Student: The target is the toxin RelE3, from Gammaproteobacteria, and the binder is an antibody Fv.
Target sequence: MATVVYSARALDHLEQAFAFLRRENPRAARESVVAIRSAATLLAAHPLAGRRLHGDIRELVISFGQTGYVALYRFVPARQEIRILAIRHQRELHYRP
Starting design, heavy and light variable domains: VH: QVQLVQSGAEVKKPGSSVKVSCKASGGSISNEGISWVRQAPGQGLEWMGWIFPVFGIANYAQKFQGRVIITADESSNTAYMELNSLKSEDTAVYYCAKKLVVPSPRTPGGSLVGFDIWGQGTMVTVSS VL: DIVLTQTPLSLPVSLGDQASISCRSSQSLVDDDGDSRLHWYLQKPGQSPKLLIYKASNRASGVPDRFSGSGSGTDFTLKISRVEAEDLGVYFCSQDLSRRVTTFGAGTKLELK

Predicted structure:
């Protein structure tokens, strides 16, 4: 199974997204924790599960309740690593590397 | 207001380990994360690492990678810092700290800046 | 790694003096919002650090208006318009541009002549 690693930028995005959910919908915030952990397990077992965007960059939608996140990641086969590059709430229309 | 209360001073021998606790009251440690900062006698501040407790994700300064383990127990509202293979240069006061949340135009839940809440510090002395 | 260089390392003053402390960053500290993520702390003897200024120029709650911060990008200044006895101690600048990795300057000791 591959190891999941978060970039500093992805951790900033995750922290900000969670702070937003906790304020607006505490139940959804708790559900997001389960969803993020489940998505990490999925990617560890199935590194190519996300939709290919460009080059080796992939996108995974992580749904919980009536909302979700979008994670940008790459799989590095030589190291068996899933590198989470960015995380945004589903309502963002733009990807920013 | 959140307060951070740390475990008491410790005297350790070289080669041993220390585990310092940081208990929050008046708020949850899950909200913004907990950092650990140390200060050797007469010296400046040195950031050691951080944990985002709700996800269990920790990040460490390169200097401490492999020797430090930062954890959290949400049920007891407590963060922990364990430093292994202690040396005399690890003699320091160890602080836990929590970031300030301020309004942000791009972050509806607020932005995390600086450390506005600090524990009282835990003196760890490493001597033969 | 982002390095913060404080000057001076020691600043002897008389009560009532103005004091000025500089912090220079090895890289720009401007974040996505256009704010400079440079913060100032005071540590009095035997105490934990206390946040004075966040994002270069914003005073933290309860900080007197004799403290002011200025600068952006790489060059920052903390000024104390009229030094009082409770202002003595060590001042640190810090940065958290990536928001979860923090570095500190070496400190500036404000002390009586």
């Amino acid at each position: 199974m591959a190891t999941v690693v978060y970039s500093a930028r992805a951790l900033d995005h995750l922290e900000q997204a969670f702070a937003f959910l906790r304020r607006e919908n505490p139940r959804a915030a708790r559900e997001s924790v389960v969803a993020i952990r489940s998505a990490a397990t999925l990617l560890a077992a199935h590194p190519l599960a996300g939709r290919r965007l460009h080059g080796d960059i992939r996108e995974l939608v992580i749904s919980f309740g009536q909302t979700g996140y979008v994670a940008l990641y790459r799989f590095v086969p030589a190291r068996q690593e899933i590198r989470i590059l960015a995380i945004r709430h589903q309502r963002e229309l733009h990807y920013r590397p | 207001q959140v307060q951070l209360v740390q475990s008491g001073a410790e005297v350790k021998k070289p080669g041993s380990s220390v585990k310092v606790s940081c208990k929050a009251s008046g708020g949850s440690i899950s909200n913004e994360g907990i950092s650990w900062v140390r200060q050797a006698p007469g010296q400046g501040l040195e950031w050691m690492g951080w944990i985002f407790p709700v996800f269990g994700i920790a990040n460490y300064a390169q200097k401490f990678q492999g020797r430090v383990i930062i954890t959290a127990d949400e049920s007891s509202n407590t963060a922990y810092m364990e430093l292994n293979s202690l040396k005399s240069e690890d003699t320091a006061v160890y602080y836990c700290a929590k970031k300030l949340v301020v309004p942000s135009p791009r972050t509806p839940g607020g932005s995390l800046v600086g450390f506005d809440i600090w524990g009282q510090g835990t003196m760890v002395t490493v001597s033969s | 790694d982002i390095v913060l260089t404080q000057t001076p390392l020691s600043l002897p003053v008389s009560l009532g003096d103005q004091a000025s402390i500089s912090c220079r960053s090895s890289q720009s500290l401007v974040d996505d919002d256009g704010d400079s993520r440079l913060h100032w702390y005071l540590q009095k003897p035997g105490q934990s650090p206390k946040l004075l200024i966040y994002k270069a120029s914003n005073r933290a709650s309860g900080v007197p208006d004799r403290f002011s911060g200025s600068g952006s990008g790489t060059d920052f200044t903390l000024k104390i318009s009229r030094v009082e006895a409770e202002d003595l101690g060590v001042y640190f600048c810090s940065q958290d541009l990536s928001r979860r990795v923090t570095t500190f300057g070496a400190g500036t000791k404000l002390e009586l002549k």
How does this design sit on the toxin?

Tutor: Mostly through its heavy chain, against the target's helices. Residues are numbered straight along each chain. In CDR-H2, heavy-chain F52, V54 and F55 cover a greasy patch made by target L14, F18, V33 and I36, while I57 reaches target Y6 and L11. In CDR-H1, N31 hydrogen-bonds to target R22 and E32 forms a salt bridge with it. CDR-H3 adds lighter contacts through T107, P108 and L112. From the light chain, R99 and R100 lie near target D12. Keep in mind that the structures and binding outcomes here all come from computation, not measurement, and may be mistaken.

Student: Trial 1 is heavy-chain N31F, in CDR-H1. What's the binding verdict?

Tutor: Favorable: much stronger binding is predicted, so F31 is carried forward in the current lead. N31 touches only target R22. F31 lies against target F18, R22, A29, R30 and V33, and W50 nearby gains a hydrogen bond to target E15. The likely reason is that a large aromatic ring buries more of this partly greasy surface than a small polar side chain can.

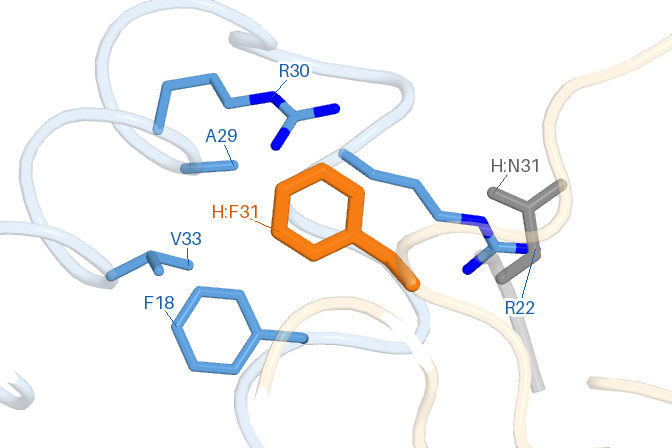
Heavy-chain N31F, with the old side chain in gray, the new one in orange, and target F18, R22, A29, R30 and V33 in blue. The close-ups each come from a single predicted structure, whose polar contacts are dashed; a bond that most other predictions lack is treated as absent in the text.

Student: Trial 2 pairs two CDR-H3 mutations, heavy-chain G109Y and L112Y. Is this variant worse at binding the target than the current lead?

Tutor: Yes, much worse by prediction, and the lead stands. Yet the contacts grow: Y109 reaches target Q16, A17, F20, H89 and E92, and Y112 adds target Q16 plus a hydrogen bond to the backbone of target E15. Light-chain R100 does lose its salt bridge with target D12, but the contacts as a whole don't explain so large a fall. Nor can the two tyrosines be judged separately.

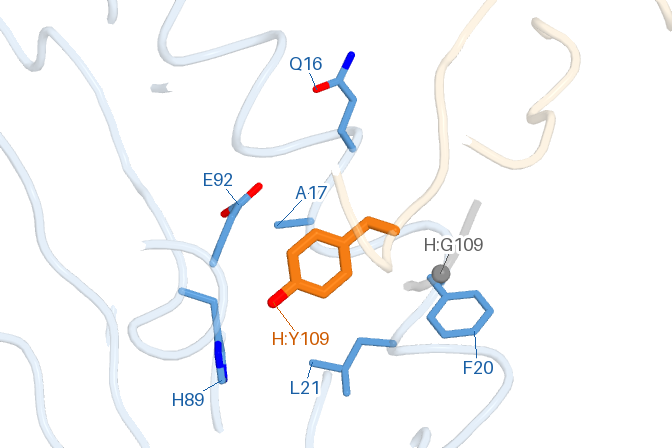
Heavy-chain G109Y beside target Q16, A17, F20, L21, H89 and E92.

Student: Trial 3 puts heavy-chain F31 back to N and adds light-chain R99F, in CDR-L3. Is binding enhanced?

Tutor: No, it is predicted to be greatly diminished, so neither mutation is kept. The model no longer places the antibody reliably, which means the new contacts can't be read. What is given up is clearer: F31's broad packing on the target helices. R99 has only marginal contact with target D12 and Q16 beforehand, so losing F31 is the likelier cause, though the pair doesn't prove it.

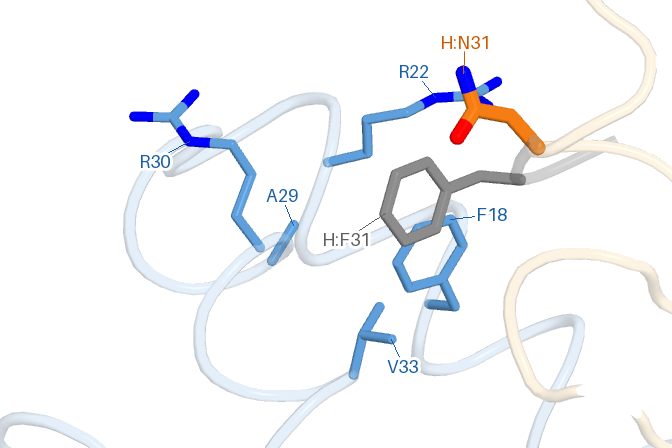
Heavy-chain F31N, with target F18, R22, A29, R30 and V33.

Student: Trial 4 trims CDR-H2 with heavy-chain W50F and F52I. Judge the variant: does binding to the target drop?

Tutor: Yes, a drop is predicted, and the lead keeps W50 and F52. W50 packs on target L11 and E15 and hydrogen-bonds to E15; F50 has only slight contact with E15. I52 still covers target E15 and F18 but lets go of L14. Less buried surface and a missing polar contact probably both matter, in shares this trial can't divide.

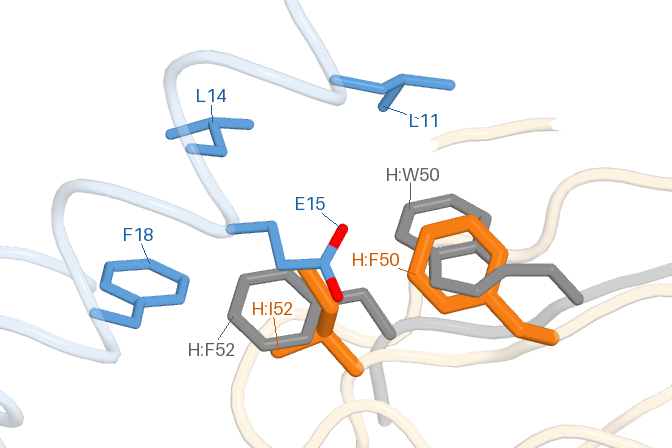
Heavy-chain W50F and F52I, with target L11, L14, E15 and F18.

Student: Trial 5 is heavy-chain G33H, in CDR-H1. What's the verdict?

Tutor: Unfavorable: much weaker binding is predicted, so G33 stays. G33 sits close to target E15 with little contact of its own. H33 finds no lasting contact with the target, and its neighbors suffer: W50 loses its hydrogen bond to target E15, and N59 comes away from target L11. The added bulk probably disturbs W50.

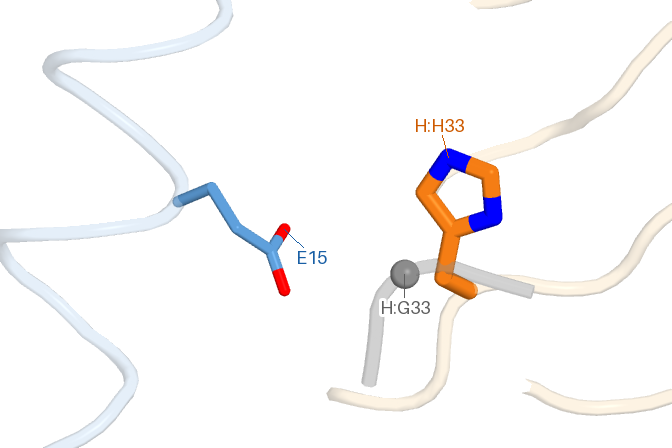
Heavy-chain G33H near target E15.

Student: Trial 6 is heavy-chain L112F, in CDR-H3. Is it worse at binding than the current lead?

Tutor: No, it is predicted to be equivalent, and L112 stays. Both side chains pack on target E15 and A19, with F112 also touching target Q16. One greasy side chain replaces another, and the small extra contact seems to add little.

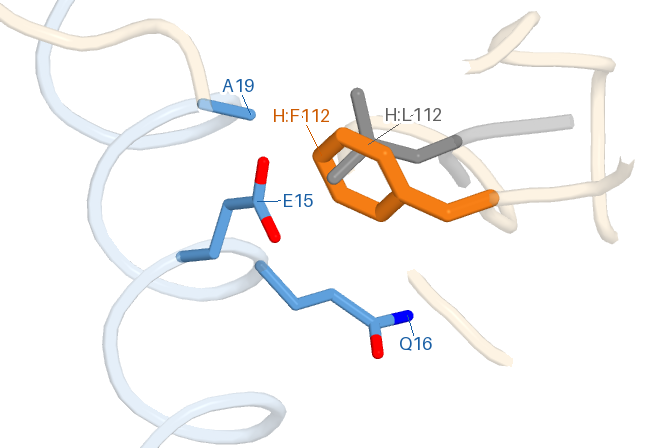
Heavy-chain L112F, with target E15, Q16 and A19.

Student: Trial 7 is heavy-chain T107Q, also in CDR-H3. Does it enhance binding?

Tutor: No, binding is predicted to be essentially unaltered, and T107 stays. T107 hydrogen-bonds to target Q16, whereas Q107 packs against that same residue. One modest polar contact gives way to another, which fits the flat result.

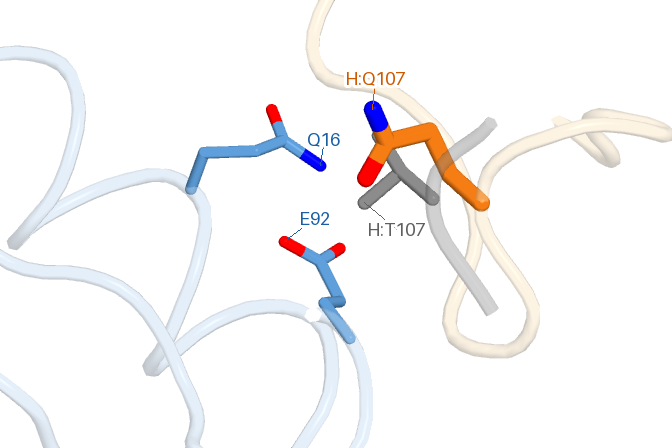
Heavy-chain T107Q, with target Q16 and E92.

Student: Trial 8 combines heavy-chain G33V with light-chain R100Y. Does binding to the target drop?

Tutor: Yes, sharply, according to the prediction, so both mutations are left out. V33 packs on target E15, but W50 loses its packing and its hydrogen bond there. Y100 keeps only target A8, giving up L11 and the salt bridge with D12. The displaced W50 recalls G33H and again suggests crowding, but R100Y may share the blame.

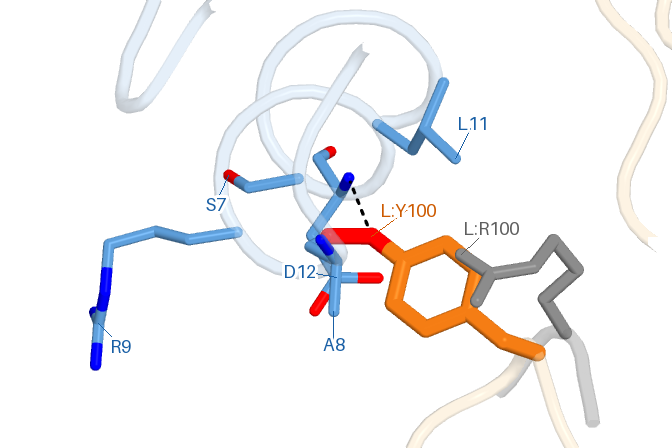
Light-chain R100Y, with target S7, A8, R9, L11 and D12.

Student: Trial 9 is heavy-chain F55W, in CDR-H2. What's the verdict?

Tutor: Unfavorable: much weaker binding is predicted, and F55 remains. F55 packs on target L14, F18, V33, I36 and R37. W55 keeps L14, I36 and R37 but loses F18 and V33, while W50 also loses its hydrogen bond to target E15. Tryptophan is just as greasy, so its larger size is the likely problem.

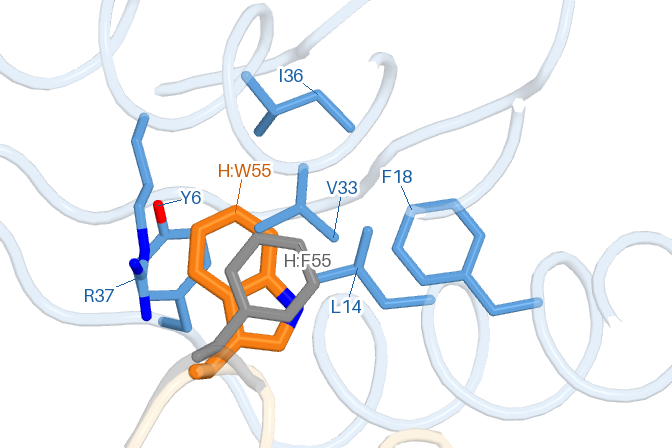
Heavy-chain F55W, with target Y6, L14, F18, V33, I36 and R37.

Student: Trial 10 is light-chain R100Q on its own. Is it worse than the current lead?

Tutor: No, it is equivalent by prediction, and R100 stays. R100 has a salt bridge with target D12 and a hydrogen bond to the backbone of target A8. Q100 gives up both, but packs on target L11 and D12 and hydrogen-bonds to target E15. The new polar contact may offset the lost charge pairing.

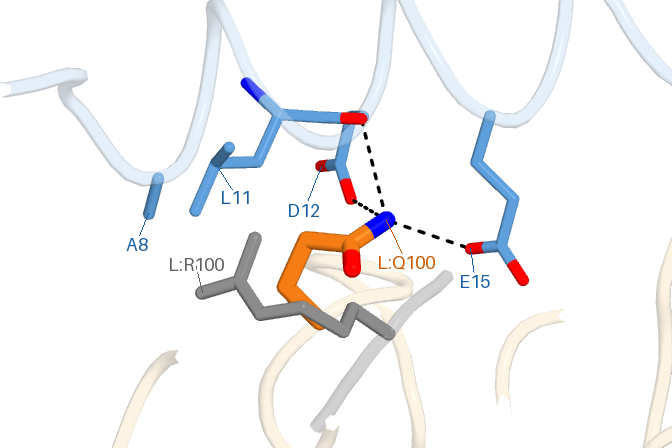
Light-chain R100Q, with target A8, L11, D12 and E15.

Student: Trial 11 is heavy-chain E32D, in CDR-H1. Is binding enhanced?

Tutor: No, it is predicted to stay essentially the same, and E32 is kept. Both acids form a salt bridge with target R22. Keeping the negative charge probably matters more here than side-chain length.

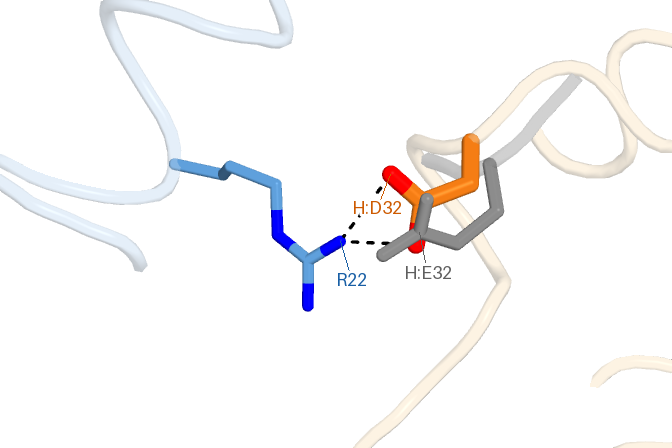
Heavy-chain E32D, with target R22.

Student: Trial 12 tries heavy-chain F31N again, now with R106K in CDR-H3. Does binding drop?

Tutor: Yes, a large drop is predicted, and F31 and R106 both stay. N31 packs only on target R22, with a backbone hydrogen bond to it, so contact with target F18, A29, R30 and V33 disappears. Neither R106 nor K106 holds a steady contact with the target. That points to the lost aromatic ring, though R106K isn't tested alone.

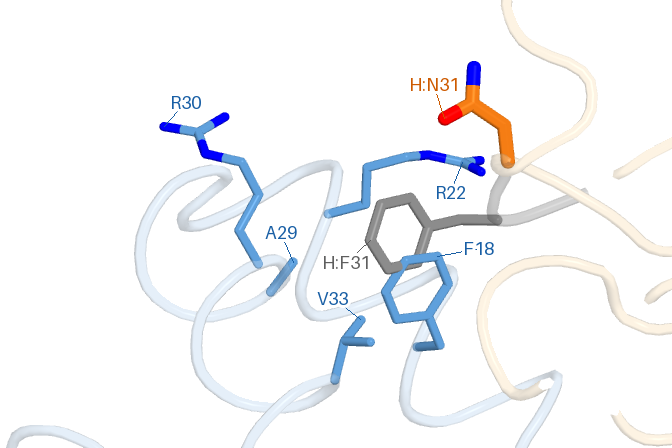
Heavy-chain F31N, with target F18, R22, A29, R30 and V33.

Student: Trial 13 joins heavy-chain S111H with light-chain R99Y. What's the verdict?

Tutor: Indifferent: no real change is predicted, so S111 and R99 stay. H111 grazes target Q16 much as S111 does, and Y99 packs a little more firmly on target D12. Both positions seem to lie at the edge of the interface, where a swap shifts little.

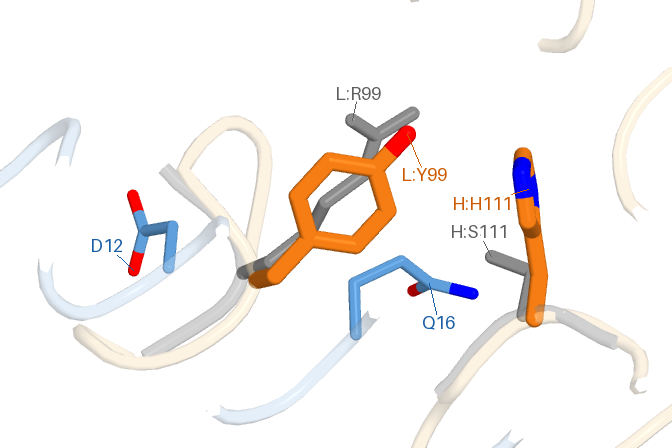
Heavy-chain S111H and light-chain R99Y, with target D12 and Q16.

Student: Trial 14 combines heavy-chain E32D with light-chain R100N. Is the variant worse than the current lead?

Tutor: No, it is predicted to be equivalent, and the lead is unchanged. D32 keeps the salt bridge with target R22. N100 loses the one with target D12 but still hydrogen-bonds to the backbone of target A8 and packs on target L11. As with R100Q, the charge at light-chain position 100 looks dispensable.

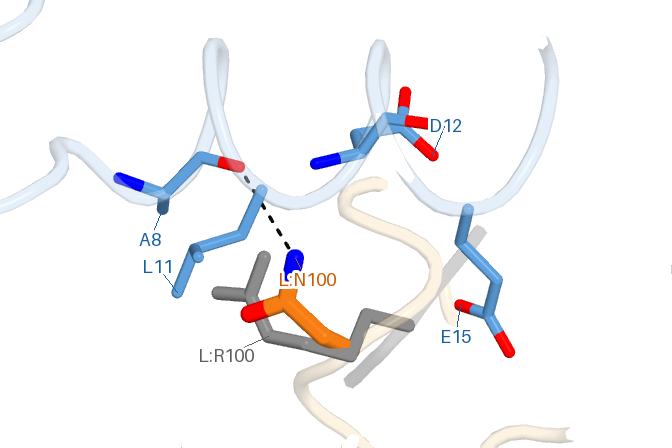
Light-chain R100N, with target A8, L11, D12 and E15.

Student: Trial 15 is heavy-chain V54L, in CDR-H2. Does it enhance binding?

Tutor: No, binding is predicted to be much diminished, and V54 stays. Locally L54 looks richer: it packs on target F18 as well as V33 and gains a backbone hydrogen bond to target R37. Elsewhere, W50 and N59 both lose target L11. The longer side chain may unsettle the rest of CDR-H2, but the contacts alone don't account for the size of the loss.

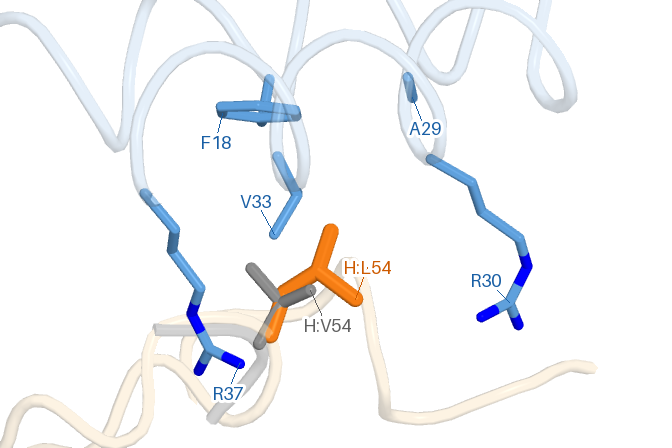
Heavy-chain V54L, with target F18, A29, R30, V33 and R37.

Student: Trial 16 pairs heavy-chain I57L, in CDR-H2, with G110M, in CDR-H3. Does binding drop?

Tutor: No, it is predicted to climb, and both mutations join F31 in the current lead. L57 packs on target Y6 and L11, just as I57 does. M110 brings a new greasy contact with target F20, which G110 only grazes, and L112 now reaches target Q16. The added contact makes M110 the likelier contributor, but the two aren't separated.

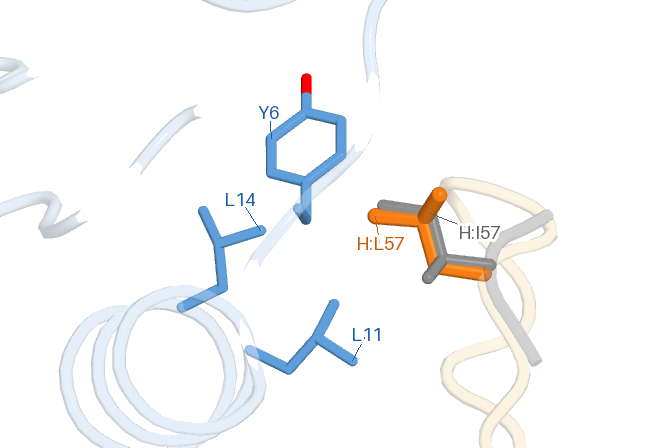
Heavy-chain I57L, with target Y6, L11 and L14.

Student: Trial 17 combines heavy-chain G33A with light-chain S98R, in CDR-L3. What's the verdict?

Tutor: Unfavorable: much weaker binding is predicted, so neither is adopted. A33 packs on target E15, but W50 loses both its packing and its hydrogen bond there. R98 has no steady contact with the target, and light-chain R100 loses its hydrogen bond to the backbone of target A8. Even a small side chain at position 33 may crowd W50, though S98R could contribute.

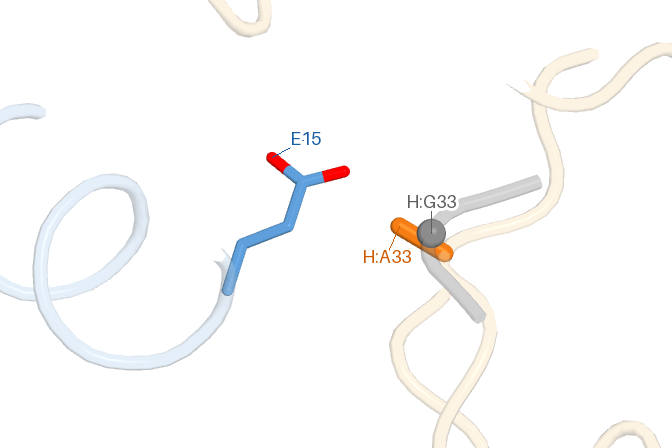
Heavy-chain G33A, with target E15.

Student: Trial 18 changes both neighbors, heavy-chain G33S and W50H. Is it worse than the current lead?

Tutor: No, it is better by prediction, and S33 and H50 are carried forward. S33 packs on target E15 and hydrogen-bonds to it. H50 keeps the hydrogen bond to E15 and the packing on target L11. F52 also gains L11, and light-chain D32 forms a salt bridge with target R96, while light-chain R100 loses its salt bridge with target D12. Perhaps the smaller H50 leaves room for S33, but only the pair is tested.

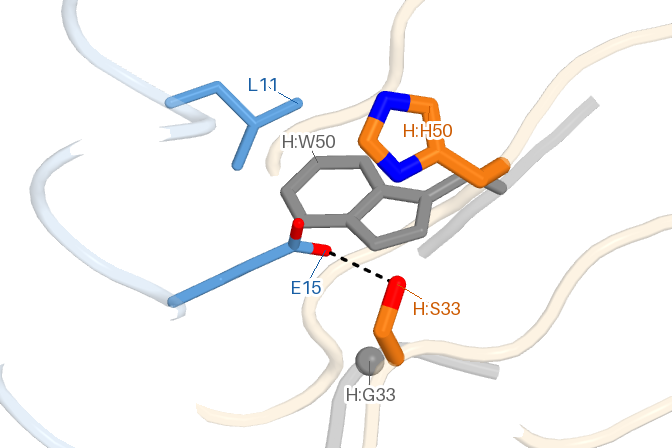
Heavy-chain G33S and W50H, with target L11 and E15.

Student: Which design is the overall best, then?

Tutor: This one, predicted to bind far better than the start. It carries heavy-chain N31F, G33S, W50H, I57L and G110M, with the light chain unchanged.
Final design: VH: QVQLVQSGAEVKKPGSSVKVSCKASGGSISFESISWVRQAPGQGLEWMGHIFPVFGLANYAQKFQGRVIITADESSNTAYMELNSLKSEDTAVYYCAKKLVVPSPRTPGMSLVGFDIWGQGTMVTVSS VL: DIVLTQTPLSLPVSLGDQASISCRSSQSLVDDDGDSRLHWYLQKPGQSPKLLIYKASNRASGVPDRFSGSGSGTDFTLKISRVEAEDLGVYFCSQDLSRRVTTFGAGTKLELK

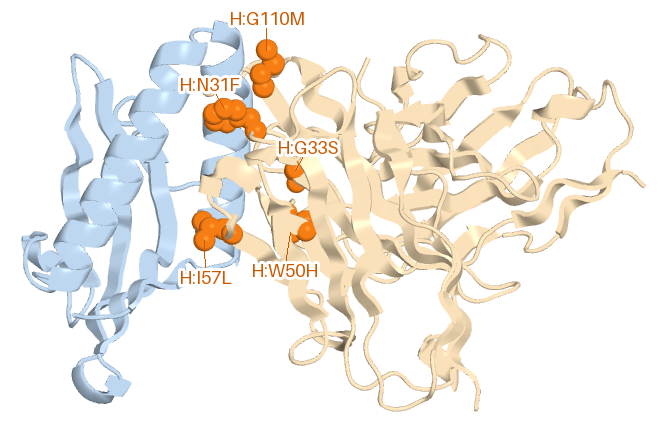
The whole final complex, with the target in pale blue, the binder in pale orange, and the side chains that differ from the start as orange spheres.

Student: What does this target want from a binder?

Tutor: The predictions favor a greasy heavy-chain surface over the target's helices, edged with well-placed polar and charged groups. Position 31 wants an aromatic: F wins alone, and both pairs that restore N lose badly. Position 55 wants F rather than the larger W, and 54 wants V rather than the longer L. At 52, F is the safer choice, since I appears only in a losing pair. Leucine at 57 and methionine at 110 help as a pair.

For target E15, S33 with H50 is the favored combination. Beside W50, H33 fails alone, and V33 and A33 fail in pairs, so avoid adding bulk there. Position 32 needs an acid, D or E, to face target R22.

Some places are forgiving. Heavy-chain 107 accepts T or Q, and 112 accepts L or F. Light-chain 100 accepts R or Q, and apparently N, while Y appears only in a losing pair. Above all, don't judge a mutation by contact count: the tyrosine pair in CDR-H3 and V54L both gain contacts near the mutation and are still predicted to bind much more weakly.